# Editing a minibinder against an acetyltransferase

The target is an acetyltransferase.

Target sequence: MILNLISCLVPLHSVRKFAFRLAGIKIGKNSFIHMGTRFFLPINITIGEGTIIGDHVFLDGRAPLKIGDHVDIASQVLIYNSEHNINSEGFNPTEEPVDIGDYVFIGPRAIILPGVRIGEGAVIGAGAVVTKDVAPFKIVGGVPAKVIGERKNKNPHYKLGRARLFQ

Starting binder: DNEDPPSPETIELALRFARRVGSQRLIETFRYSLEHGDIAPFRRALLEEGLFDNFMLAIATGDVEAYAARR

Structure prediction before any mutation:
Amino acid sequence: MILNLISCLVPLHSVRKFAFRLAGIKIGKNSFIHMGTRFFLPINITIGEGTIIGDHVFLDGRAPLKIGDHVDIASQVLIYNSEHNINSEGFNPTEEPVDIGDYVFIGPRAIILPGVRIGEGAVIGAGAVVTKDVAPFKIVGGVPAKVIGERKNKNPHYKLGRARLFQ
Amino acid sequence: DNEDPPSPETIELALRFARRVGSQRLIETFRYSLEHGDIAPFRRALLEEGLFDNFMLAIATGDVEAYAARR
């Protein structure tokens, strides 16, 4: 897909962002998508304001994908909202929306499975595989992810940094 | 809407592409999209004129002449 080629090869973020929007991704102001991030069916992807998507992330739009405001998604995170039903006669795909609340942090190389809702302010540890909803402000980690703590800052107001050229 | 405007470089490239193709519709829909913060008319025009992929390649490479000439 030409869009994914642009993501990998165009170092100027303003040009990448325009291409992503032209392909149908809703992207709020002051949000950045680093180089190498790939998309399926971008028309169904919504990204809020002030959100940073790391490099080489996978964003699945085969069902609605909503990413809120001031979300920080680190490098190489995989977000799926489609998988095959191994118990169906036709090996049919199932598609379930993913919803990521405001001020969520998702650590590098985490995997989010179809139908997961991640509440505001939640923290997903590096390398976690999230198979179930995560309540607001919980910290989860592991494979499968389990609650390992709770975030102390219940009123986040921070703004994330900006993408640099070649990022 | 709640979206940043395109950069001056992107605006220049898009208008140059539309002029090189010779499509008044692309010029008009791009200007409408800028004025109203709504990319959908420009996207639709590119698709209906069969120029979406050509335009995406032009912005990826910066080479309007290579991709606008085919129309």

All structures and outcomes here are computed predictions, plausible but not verified by experiment.

## I39F

Let's talk about I39F. Binder I39, in helix 3, rests against target F18 and L22. The edit leaves predicted binding about the same, so the starting design remains the running best.

The new ring keeps target F18 but trades L22 for R21. Elsewhere, binder E3 reaches target I27, and binder R43 and F52 reach target A23. These extra contacts bring no clear benefit.

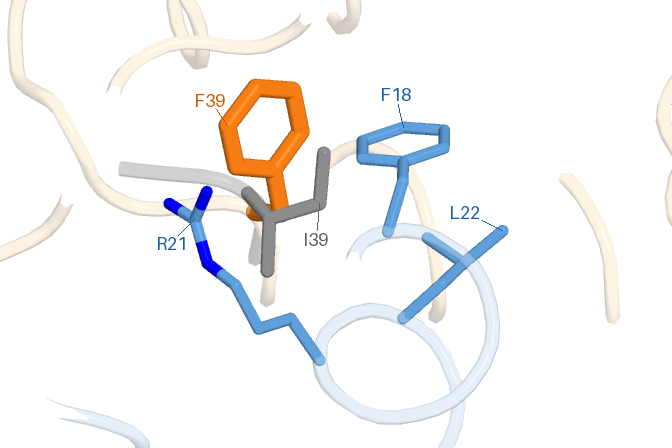
I39F beside target F18, R21 and L22, with the old side chain gray, the new one orange and target residues blue. In every panel, a dashed line is a polar contact in that particular model; the description keeps to bonds found in a majority of the models.

## F52D and M56L

Both positions are in binder helix 4, where F52 touches target L22 and M56 spans target I6, A19 and L22. This mutant is one to drop: it is predicted to bind far worse.

It has no reliable pose, so its contacts are unknown. Burying a charged aspartate against leucine is probably costly, and a branched leucine may lack methionine's reach, but the two effects cannot be separated.

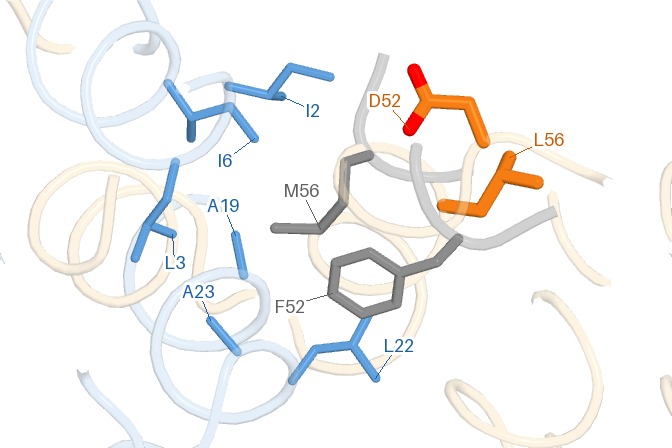
M56L and F52D laid onto the earlier design's pose, near target I6, A19, L22 and A23.

## I39M and F52D

Binder I39 touches target F18 and L22, and binder F52 meets that same leucine. Here is the call for I39M with F52D: predicted binding is sharply down, and neither edit stays.

Again the binder cannot be placed with any certainty. F52D is the natural suspect, since it appears in both poor mutants, although neither tests it alone.

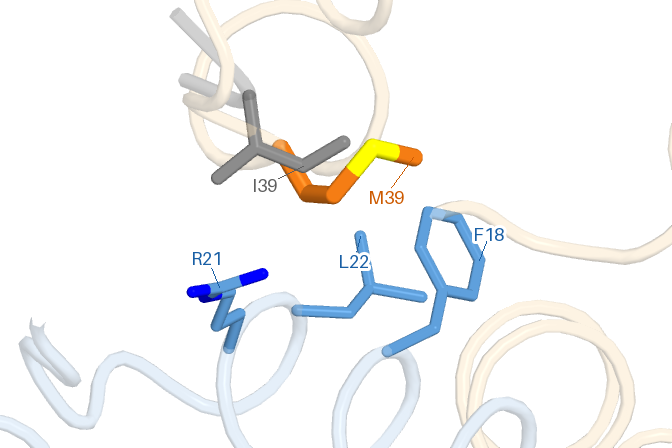
I39M laid onto the earlier design's pose, beside target F18, R21 and L22.

## D53F and A60F

In binder helix 4, D53 lies against target I2 and A60 against target I6. The mutant with phenylalanine at both shows poorer predicted binding and is set aside.

No dependable pose emerges. Aromatic rings suit isoleucine chemically, so size may be the problem, particularly where a small alanine already reaches the target.

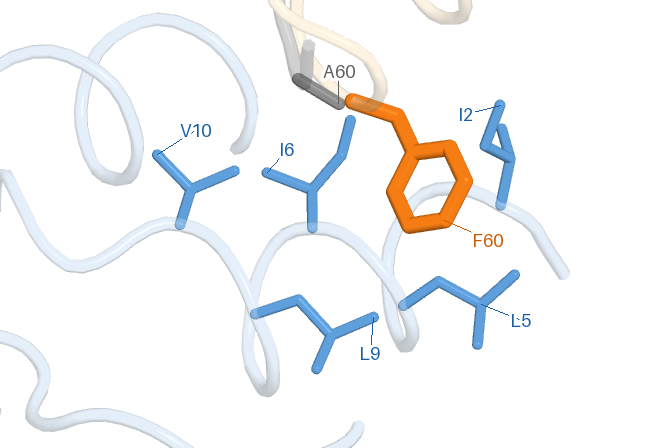
A60F with target I2, L5, I6, L9 and V10.

## D1S and T10I

D1, at the tip of the binder's N-terminal loop, has no lasting target contact, while T10 in helix 1 touches target F18. A note on D1S with T10I: predicted binding goes up, making this the running best.

Binder I10 keeps target F18 and adds V15, while binder S1 has no steady partner. Replacing threonine's hydroxyl with hydrocarbon plausibly suits these nonpolar residues, though removing the charge at position 1 could also contribute.

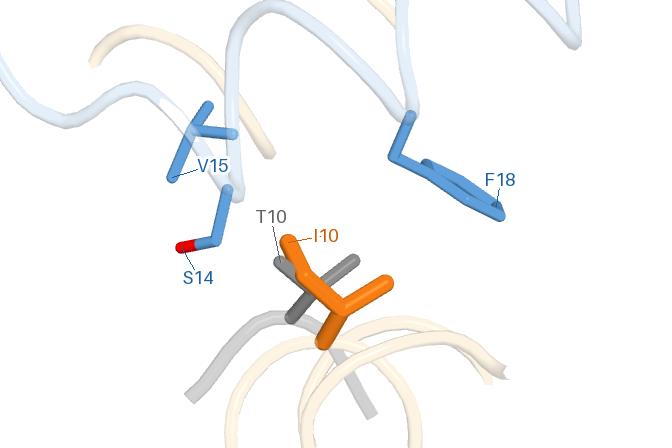
T10I beside target S14, V15 and F18.

## L46F and F55Y

Let's take L46F with F55Y. Binder L46 in helix 3 touches target L22, and binder F55 in helix 4 touches target F18 and L22. The pair badly hurts predicted binding and is discarded.

There is no trustworthy pose to inspect. Both edits add bulk around target L22, and tyrosine brings a hydroxyl that may be buried without a partner. Either could disturb a snug fit.

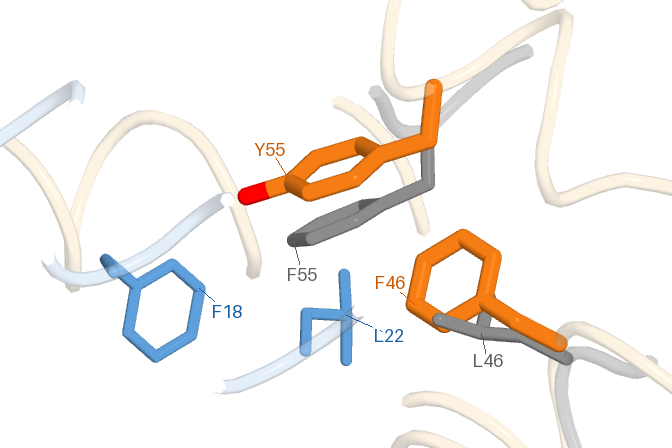
F55Y and L46F with target F18 and L22.

## S33L and G37A

Neither binder S33, in helix 2, nor G37, in the following loop, touches the target consistently. This mutant is a keeper: it is predicted to bind better and becomes the running best.

Binder L33 now reaches target F18, while binder A37 makes no lasting contact. Binder I39 also gains target R21, and binder I59 loses its contact with target F18. Leucine probably helps cover the aromatic ring, and alanine may stiffen the loop, so the credit stays with the pair.

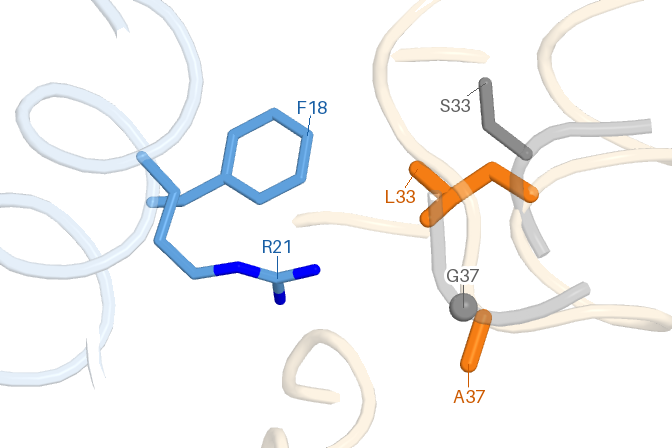
S33L and G37A with target F18 and R21.

## L47I

Binder L47, in helix 3, has no regular partner on the target. The call for L47I is that predicted binding is essentially flat, so leucine stays.

Isoleucine finds no partner either, which is unsurprising for a conservative swap outside the contact surface.

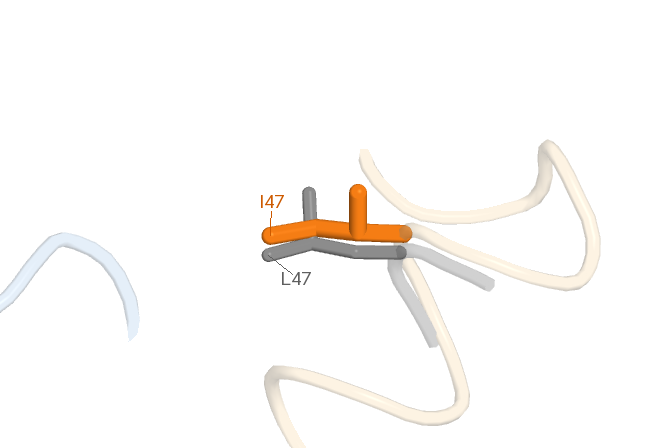
L47I, with no target residue near enough to be drawn.

## D4T and L46E

Binder D4, in the N-terminal loop, forms a salt bridge with target K17 and leans on K29. Its backbone hydrogen-bonds to target R21, and it also bonds to the backbone of target N30. Binder L46 touches target L22. The D4T and L46E mutant shows much poorer predicted binding and is not carried forward.

Its pose is unresolved. Threonine cannot form the salt bridge, and glutamate puts a charge into a nonpolar contact, so either edit or both could be responsible.

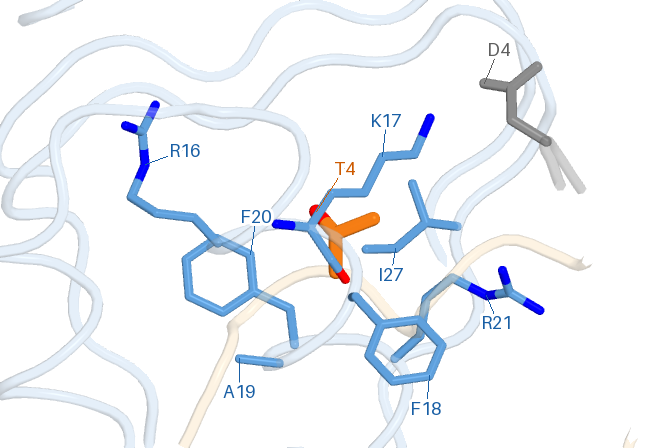
D4T laid onto the earlier design's pose, near target K17, F18, R21 and I27.

## I39F in the edited background

The running best now carries D1S, T10I, S33L and G37A, and its I39 touches target F18, R21 and L22. A note on I39F here: predicted binding goes up, and the edit joins the running best.

The ring keeps the same partners. Binder D4 gains a salt bridge to target R21, binder M56 reaches target I2, and binder I59 regains target F18. Meanwhile, binder N2 loses its backbone hydrogen bond to target K29, and binder E3 lets go of target R21 and the I27 backbone.

The same edit is neutral in the starting design, so its value depends on context. Perhaps the earlier edits around target F18 let the larger ring settle without giving up target L22.

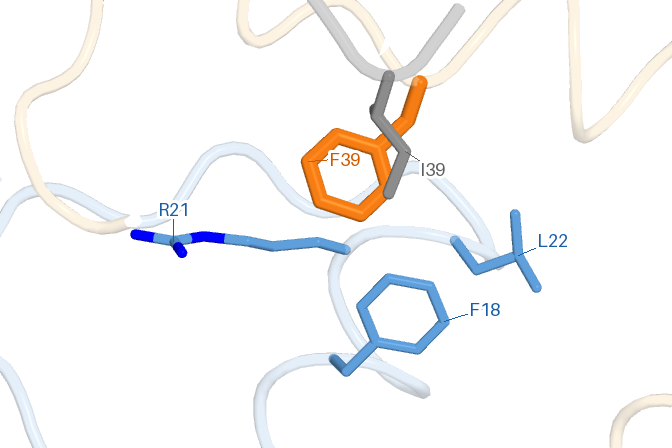
I39F beside target F18, R21 and L22.

## D4L and M56F

Let's look at D4L with M56F. Binder D4 now pairs with the charges of target K17 and R21, and binder M56 lies across target I2, I6, A19 and L22. These edits severely weaken predicted binding, so the running best stands.

No convincing pose is found. Leucine cannot replace aspartate's salt bridges, and a rigid ring may not fit where flexible methionine does. Each is a plausible cause.

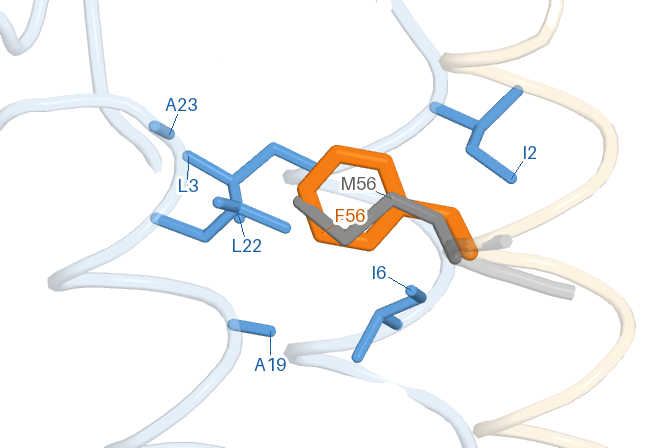
M56F among target I2, I6, A19 and L22.

## L33Q and I59Y

Binder L33 touches target F18, and binder I59, in helix 4, touches target V15, F18 and A19. This mutant is a drop, with far worse binding expected.

Without a reliable pose, the reason is a guess. Glutamine makes the surroundings of target F18 more polar, while tyrosine may be too large to sit against the target helix.

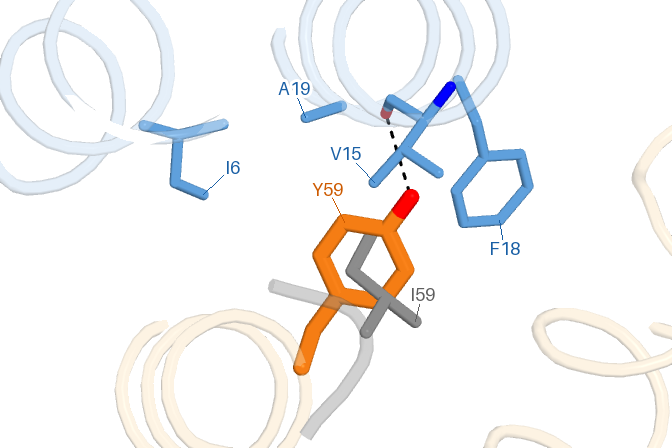
I59Y with target I6, V15, F18 and A19.

## N2P and F39I

Binder N2 currently has no stable contact, and binder F39 meets target F18, R21 and L22. Here is the call for N2P with F39I: predicted binding is down, and both edits are left behind.

Binder I39 keeps the ring's partners, and binder P2 restores the backbone hydrogen bond to target K29. Binder E3 gains contact and a salt bridge with target R21, and binder D4 bonds to the target N30 backbone. However, the gains that came with F39 vanish: binder D4, M56 and I59 lose the salt bridge to target R21 and the contacts with target I2 and F18, respectively. That points toward the reversal at 39, though proline may matter too.

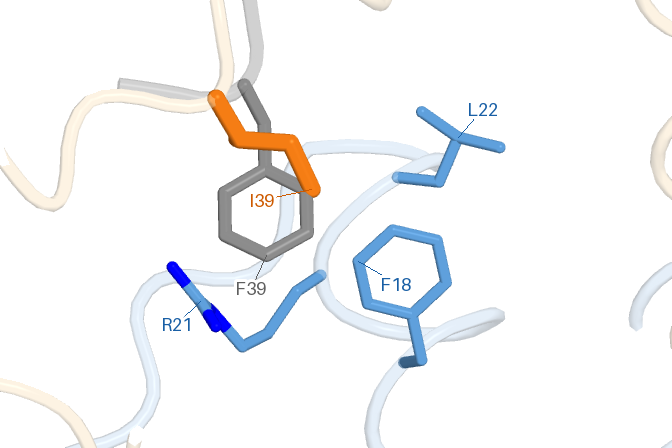
F39I beside target F18, R21 and L22.

## N2K and E3M

In the binder's N-terminal loop, N2 has no steady partner and E3 only grazes target K29. The N2K and E3M mutant shows better predicted binding and takes over as the running best.

Binder K2 makes a backbone-to-backbone hydrogen bond with target K29, and binder M3 lies against target R21. Methionine may suit the hydrocarbon stretch of that arginine and help seat the loop. The backbone bond does not require lysine, since asparagine and proline can make it too, and neither edit is tested alone.

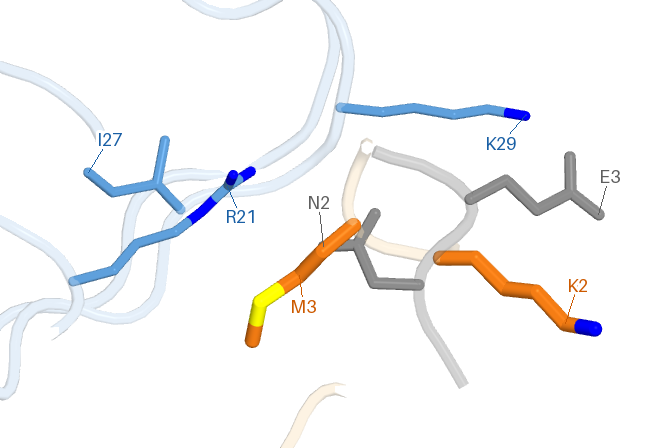
E3M and N2K near target R21, I27 and K29, with the earlier binder laid onto the mutant's pose.

## K2R and F52V

Binder K2 bonds to the backbone of target K29, and binder F52 covers target L22 and A23. A note on K2R with F52V: predicted binding falls steeply, so neither is kept.

Binder R2 holds the backbone bond but brings its positive charge close to that of target K29. Binder V52 no longer touches the target consistently. Valine is probably too short despite being nonpolar, and charge repulsion may add to the loss.

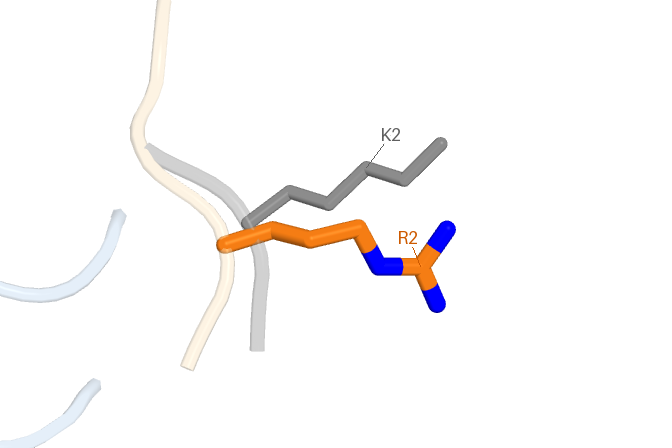
K2R, with no target residue near enough to be drawn.

## F42L and D53N

Let's talk about F42L with D53N. Binder F42, in helix 3, touches target L22, and binder D53 touches target I2. The pair makes little difference to predicted binding, and the running best is unchanged.

Both new side chains keep those partners, although binder L33 loses target F18 and binder M56 loses target I2. Leucine stays nonpolar and asparagine keeps aspartate's shape, which may explain the tolerance.

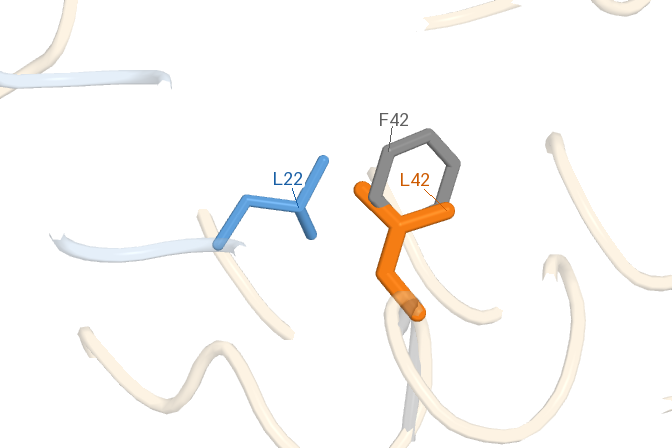
F42L beside target L22.

## The resulting design

The overall best carries D1S, N2K, E3M, T10I, S33L, G37A and I39F. It is predicted to bind far better than the start, with a confidently modelled interface in which binder S1 also hydrogen-bonds to target E49.

Final binder: SKMDPPSPEIIELALRFARRVGSQRLIETFRYLLEHADFAPFRRALLEEGLFDNFMLAIATGDVEAYAARR

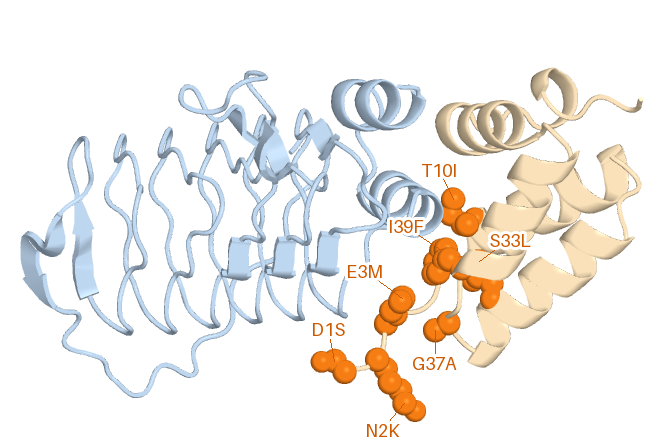
The whole final complex, with the target pale blue, the binder pale orange and side chains that differ from the start as orange spheres.

## What this target wants

The predictions favor nonpolar cover for target F18 and L22. Binder P6, I10, F30, L33 and I59 surround the first, binder F42, R43, L46, F52 and M56 meet the second, and binder F39 and F55 bridge both. Aliphatic side chains at 10 and 33 feature in improved mutants, and phenylalanine at 39 helps in the background that contains them. Binder helix 4 extends the cover to target I2 and I6, where flexible M56 and small A60 look worth keeping.

In the binder's N-terminal loop, the predictions favor aspartate at 4 facing target K17 and R21, methionine at 3 along target R21, and a backbone hydrogen bond from position 2 to target K29. Binder positions 42, 47 and 53 tolerate the mild swaps tried.

The warnings all come from paired edits, so individual blame is uncertain. Still, the predictions argue against removing binder D4, putting a charge at 46 or 52, shortening F52, making 33 polar, or adding bulk at 46, 55, 56, 59 or 60.